# Fitting a minibinder to a pyrophosphokinase

A methionine, its side chain flexible and hydrophobic, lies on a helix near two tyrosines and a lysine-bearing strand. This site belongs to the target, 2-amino-4-hydroxy-6-hydroxymethyldihydropteridine pyrophosphokinase from Alphaproteobacteria. Every structure here is computed, and every statement about binding rests on those models, with nothing measured.

Target: MYLNKTYIAVGSNIGDWKINFNQALKHLSKYGIITKLSSTYVSYPYGFKNQKNFFNSVIEFQTNETPYNLLQKIELIEKIMMKNKTIKNGPRRIDLDIIFYNKLNLSEKKLKIPHSQAHLRDFVLMPLIEINPHFIHPVKKRSLINLYKDLDKKYVFKVIKRQIGSLANY

Starting 74-residue binder: MKKLSKEEAKKVFDEAFEEFKKILEKEGVISEEGAKKAYEEVMKFVDESLSMGEEELEQFLRPKVLEALIKYFN

The two are predicted to dock like this:
Amino acid sequence: MYLNKTYIAVGSNIGDWKINFNQALKHLSKYGIITKLSSTYVSYPYGFKNQKNFFNSVIEFQTNETPYNLLQKIELIEKIMMKNKTIKNGPRRIDLDIIFYNKLNLSEKKLKIPHSQAHLRDFVLMPLIEINPHFIHPVKKRSLINLYKDLDKKYVFKVIKRQIGSLANY
Amino acid sequence: MKKLSKEEAKKVFDEAFEEFKKILEKEGVISEEGAKKAYEEVMKFVDESLSMGEEELEQFLRPKVLEALIKYFN
Repeated sequence: MYLNKTYIAVGSNIGDWKINFNQALKHLSKYGIITKLSSTYVSYPYGFKNQKNFFNSVIEFQTNETPYNLLQKIELIEKIMMKNKTIKNGPRRIDLDIIFYNKLNLSEKKLKIPHSQAHLRDFVLMPLIEINPHFIHPVKKRSLINLYKDLDKKYVFKVIKRQIGSLANY
Repeated sequence: MKKLSKEEAKKVFDEAFEEFKKILEKEGVISEEGAKKAYEEVMKFVDESLSMGEEELEQFLRPKVLEALIKYFN
């Protein structure tokens, strides 16, 4: 039994997104259980315009890892998968971000929970709404749906439904 | 290469719409009237999308369906 319910954003725009997501989720499953997996949301590039389209999903992930230990595991997974950090918002094989950890409000230099930008990104809010439409942002005190309604810019233009058996492979 | 008939495109739309509607209704957050308004709003795009293949059409309609359901979510 796992004590903590978390939401992790999974993103990729280099290589085969499906292979990258599966590899990342396999690594994560060493530290907990993936209990929900959203569809994959395809968006136009954010930031550097010569990038390929970005692929995003969100998982509900239950774990006994502390927030900092979970961050450390995420950073290790990203390193194993050769994340490129030389260009802000540039090409990435895999990007894993903690969005929510229980109802925690944590604001440290290296770790901010809730994620500081999630409420501004349709490619994070839409998958979150798909898997937990009732969730209330613990800092903003607003539903994800109302936060989505406030968005000016929208980047998502395709949604690829979750593959049958995805959770069974982790 | 193959164009979808209007009925084939409606079937793709209906399946995507019902999937997201069930998710949101299961959580008790969308009314029957809101769902009807969302349906009609996205249905307008189905005729304009007949040049797509079935998988491409589904992927194109899904974000519009979810956005419309959220718009009329109470």

Each design is made from the best so far, called the incumbent, and compared with it.

## Helix 3 and the target strand

The binder's Leu66, on helix 3, rests against target Tyr41 and Met126. What does L66F do?

Prediction: The modelled interaction is about as strong, and the incumbent stays. Phe66 keeps target Met126 and trades Tyr41 for Ile129 and Tyr148, while binder Phe20, Leu24 and Glu67 lose packing. Gains and losses may cancel.

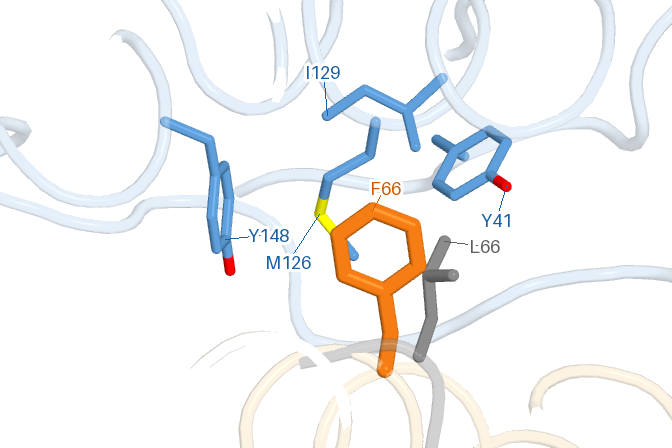
L66F, with the old side chain gray, the new one orange, and target Tyr41, Met126, Ile129 and Tyr148 blue. Only one of the repeated predictions is pictured each time, with dashes for its possible hydrogen bonds; the text goes by what most predictions agree on, which may be fewer bonds.

Binder Leu24, on helix 1, touches target Pro133. On helix 3, Gln59 lies along target Lys158, Val159 and Ile160, making a backbone-to-backbone hydrogen bond with Val159, and Phe60 grazes target Phe157. How do L24H, Q59H and F60L fare together?

Prediction: The modelled interaction gets much weaker. The binder cannot be placed reliably, and no single edit can be blamed.

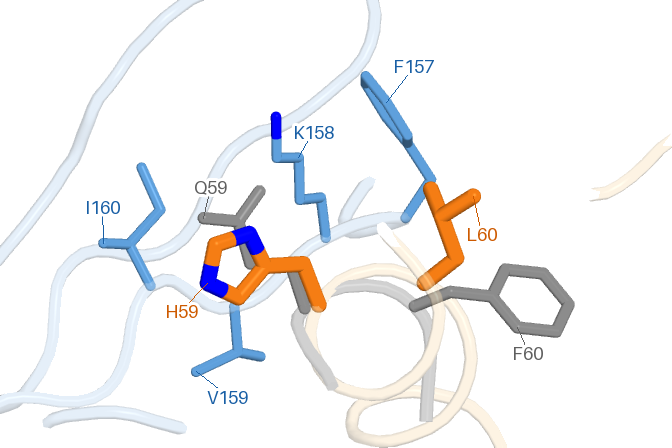
Q59H and F60L beside target Phe157, Lys158, Val159 and Ile160.

What if Q59D alone replaces that strand-hugging glutamine with a shorter, acidic residue?

Prediction: A weaker modelled interaction results. Asp59 keeps the backbone hydrogen bond but stops packing against target Val159, which suggests that reach matters.

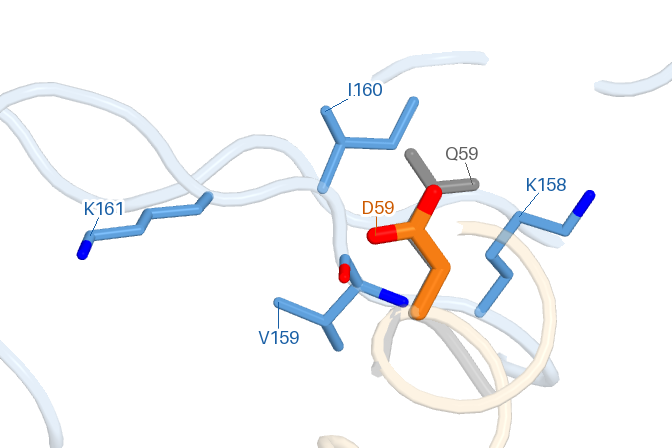
Q59D with target Lys158, Val159, Ile160 and Lys161.

And Q59M, which offers the same target strand a long, nonpolar side chain?

Prediction: This also weakens the modelled interaction. Met59 keeps all of glutamine's contacts, so they do not explain the loss.

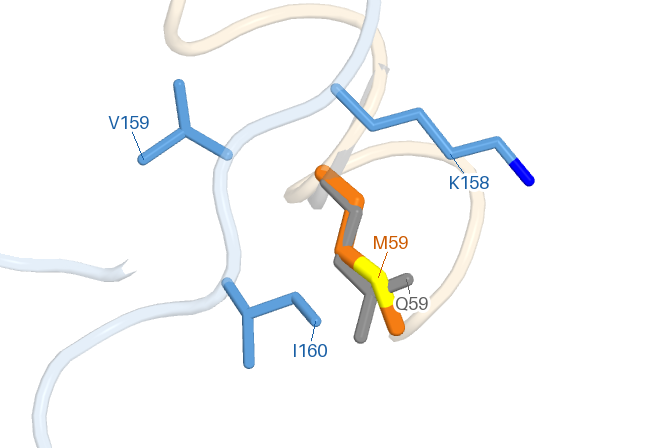
Q59M against target Lys158, Val159 and Ile160.

## Helix 1 and the following loop

Binder Glu27, on helix 1, leans on target Pro133 and His134 and hydrogen-bonds to the histidine. What follows from E27N?

Prediction: The modelled interaction holds level, and the edit is set aside. Asn27 still touches both target residues and hydrogen-bonds to His134 and the backbone of Pro133, apparently an even exchange.

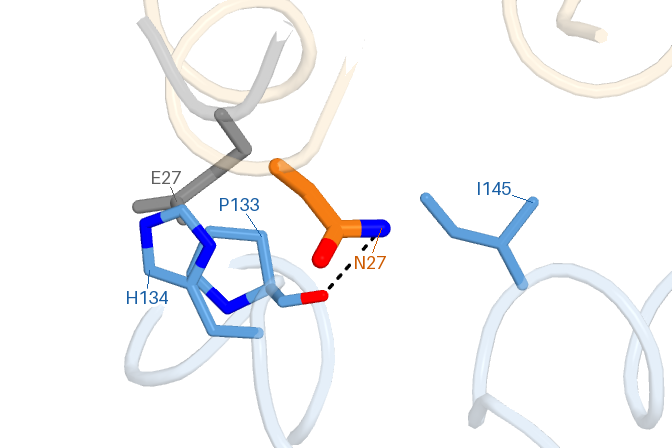
E27N near target Pro133 and His134, with the old binder laid onto the new pose.

In the binder's adjoining loop, Val29 touches target His134. Does V29D change matters?

Prediction: Hardly, as the modelled strength is similar, and valine stays. Asp29 adds a hydrogen bond to target His134. That may be offset at binder Glu27, which loses its backbone bond to this histidine and its packing against target Pro133.

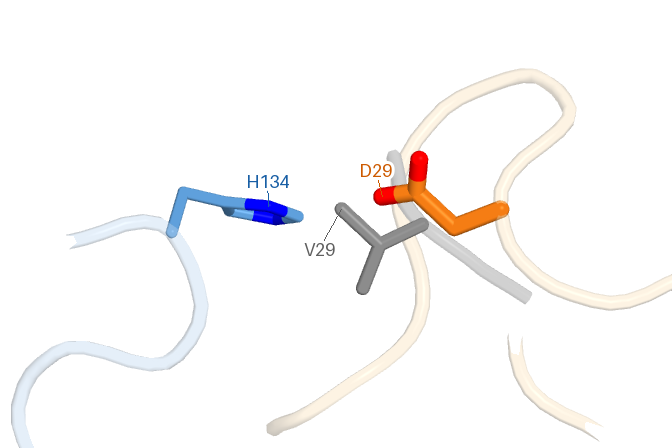
V29D next to target His134.

Binder Phe20, on helix 1, meets target Glu130, while on helix 3 Gln59 follows the target strand and Lys71 brushes target Lys149. What comes of combining F20W, Q59M and K71E?

Prediction: The modelled interaction is far weaker, with no dependable pose. Q59M is unfavorable alone, but the shares of the other edits cannot be separated.

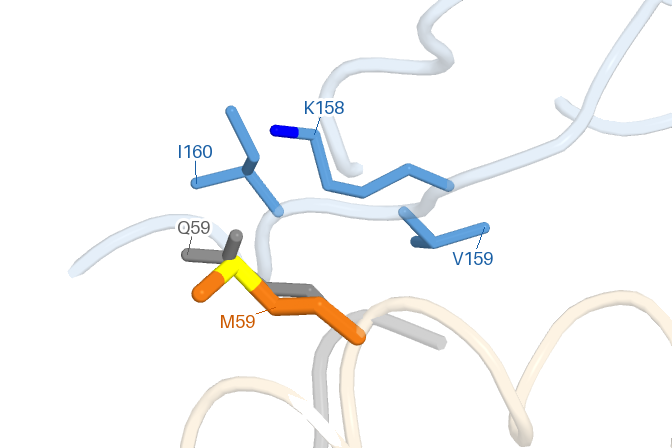
Q59M from this combination, with target Lys158, Val159 and Ile160.

## The middle of helix 3

The binder's Pro63 contacts target Lys158 and Val159. How does P63F compare?

Prediction: The modelled interaction gets much stronger, and this design becomes the incumbent. Phe63 keeps both contacts and adds target Met126, Val156 and Phe157. Binder Glu56 gains a salt bridge to target Lys158, while binder Glu67 loses its bridge to target Lys154 and its contact with Tyr148. The ring probably fills hydrophobic space between the target's helix and strand. Removing proline, which lacks a backbone amide hydrogen, may also steady helix 3.

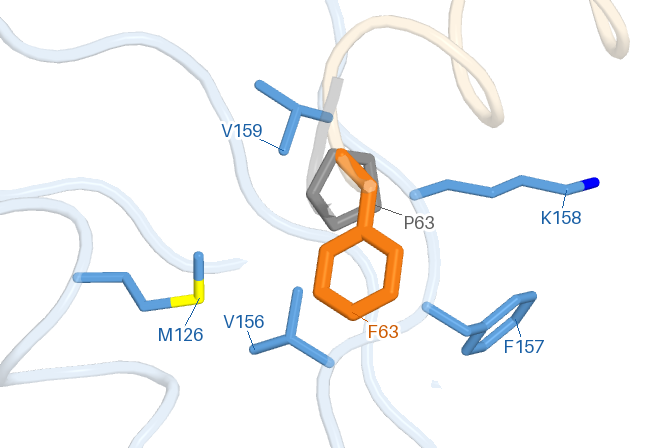
P63F among target Met126, Val156, Phe157, Lys158 and Val159.

Next door, binder Arg62 lies against target Val159 and the positively charged Lys161. What happens with R62Y?

Prediction: The modelled interaction weakens. Tyr62 keeps both contacts, and binder Glu19 and Phe20 now reach target Lys161, the glutamate forming a salt bridge. These contacts leave the decline unexplained.

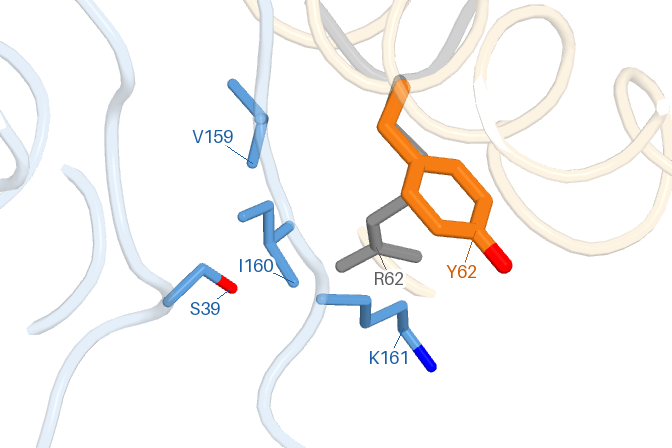
R62Y with target Ser39, Val159, Ile160 and Lys161.

## The target's helices and histidine loop

Binder Glu27 still touches target Pro133 and His134, with a backbone hydrogen bond to the latter. How does E27N behave in this incumbent?

Prediction: The modelled interaction is essentially unchanged, and glutamate stays. Asn27 now only skims target His134, so this position's contacts seem to contribute little.

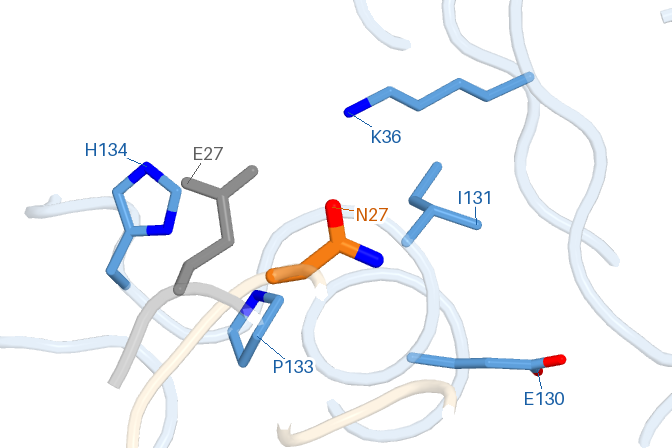
E27N near target Glu130, Pro133 and His134.

Late in helix 3, binder Ile70 sits against target Ile129 and Tyr148. What is the effect of I70Y?

Prediction: A stronger modelled interaction makes this the incumbent. Tyr70 keeps those partners, adds target Met126 and Ile145, and hydrogen-bonds to the target backbone at Met126 and Glu130. A ring that packs while satisfying its hydroxyl plausibly helps, although contacts also shift at binder Leu24, Val29 and Phe73.

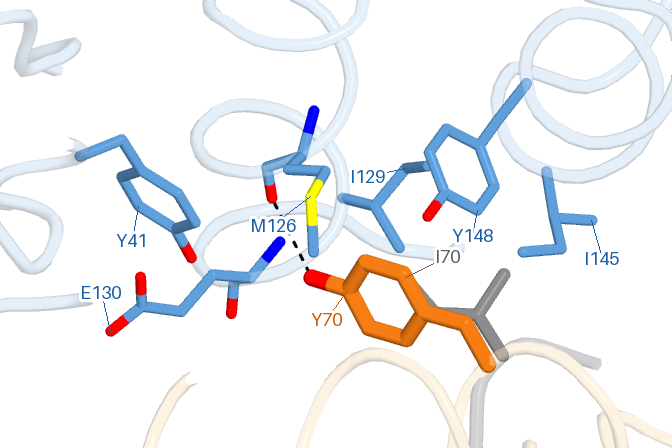
I70Y among target Met126, Ile129, Glu130, Ile145 and Tyr148.

The binder's loop residue Val29 now rests on target Pro133. What does one more carbon, through V29L, do?

Prediction: It makes the modelled interaction much weaker. Leu29 touches target Pro133 and His134, while binder Glu27 leaves the proline and gains a hydrogen bond to the histidine. Such small shifts do not account for so large a drop.

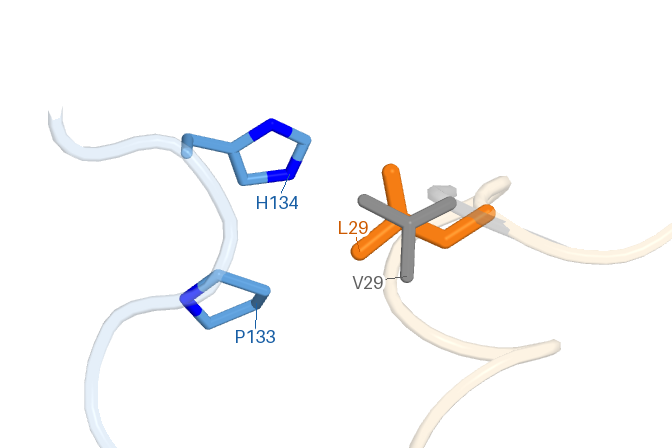
V29L beside target Pro133 and His134.

## Along helix 3 and its flanks

Binder Glu19, on helix 1, scarcely reaches target Lys161. Binder Phe63 nestles between target Met126 and the strand, and Phe73, in the binder's tail, covers target Ile129, Pro133 and Ile145. Where do E19K, F63W and F73I lead?

Prediction: The modelled interaction weakens sharply, and no trustworthy pose emerges. Tryptophan might be too bulky, or the new lysine might repel target Lys161, but neither edit is tested alone.

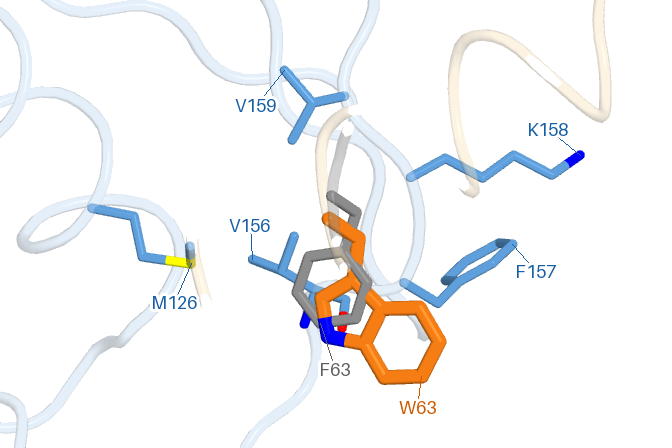
F63W with target Met126 and Val156 through Val159, the variant laid onto the earlier design's pose.

On helix 3, binder Glu56 packs against target Lys158 and forms a salt bridge with it. What about E56Y?

Prediction: The result is a far weaker modelled interaction. Tyr56 finds no consistent contact with the target, suggesting that the charge pair helps hold this end of the helix.

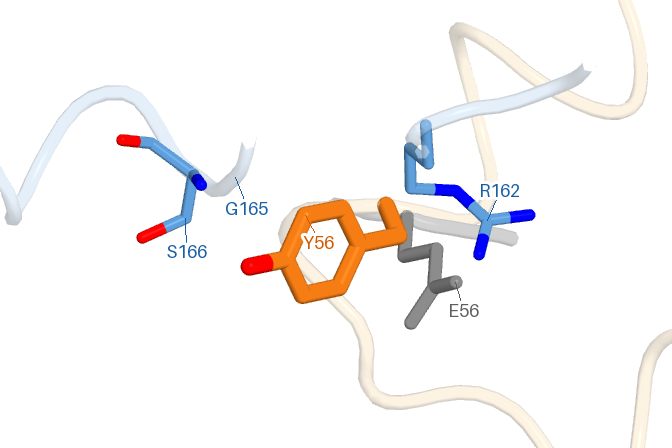
E56Y with target Arg162, Gly165 and Ser166, the old binder laid onto the new pose.

Binder Glu27 meets target Pro133 and His134, binder Tyr70 packs and hydrogen-bonds around target Met126, and binder Phe73 covers target Ile129, Pro133 and Ile145. What if E27A, Y70I and F73A shrink all three?

Prediction: The modelled interaction gets stronger, and all three edits pass into the incumbent. Ala27 touches target Pro133, and Ile70 touches target Met126, Ile129 and Tyr148. Ala73 keeps target Ile145 and makes a backbone hydrogen bond to Lys149. Binder Phe20 and Ile23 gain packing against target Glu130, though binder Glu19 brings a like charge near it. Smaller side chains may let the helices settle differently, but the credit belongs to the combination.

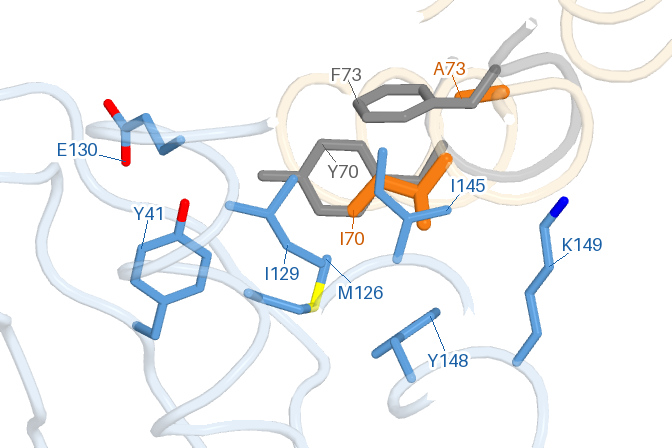
Y70I and F73A with target Met126, Ile129, Ile145, Tyr148 and Lys149.

Binder Gln59 still runs along target Lys158, Val159 and Ile160. How does Q59E, adding charge at the same length, fare?

Prediction: The modelled interaction stays about the same, and the incumbent stands. Glu59 preserves the packing and the backbone hydrogen bond. Together with the aspartate and methionine results in an earlier incumbent, this suggests a preference for glutamine's length with a polar tip.

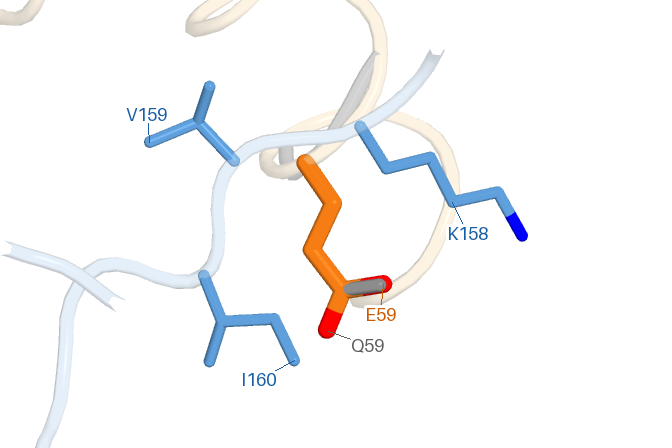
Q59E along target Lys158, Val159 and Ile160.

## The interface as a whole

The best design differs from the start by E27A, P63F and F73A, and its modelled interaction is much stronger, with a confidently predicted interface.

Its sequence: MKKLSKEEAKKVFDEAFEEFKKILEKAGVISEEGAKKAYEEVMKFVDESLSMGEEELEQFLRFKVLEALIKYAN

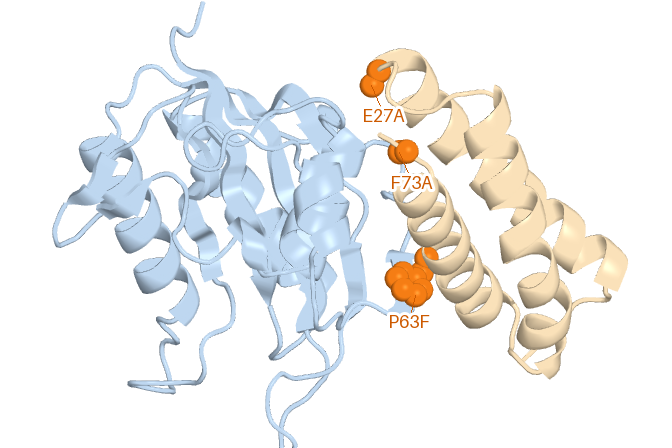
The final complex, with the target pale blue, the binder pale orange, and side chains that differ from the start as orange spheres.

The predictions favor a binder anchored through helix 3. Phenylalanine at binder position 63, spanning target Met126 and the strand, has the clearest support. Binder Leu66 and Ile70 extend that hydrophobic face, and tyrosine also suits position 70. Along the target strand, the models prefer binder Glu56 paired with target Lys158, glutamine or glutamate at 59, and arginine over tyrosine at 62, where the final design's Arg62 hydrogen-bonds to target Ser39.

At the binder's rim, the predictions favor a compact residue such as valine at 29 and, as a set, alanines at 27 and 73 with isoleucine at 70. They argue against proline at 63, tyrosine at 56, aspartate or methionine at 59, and leucine at 29.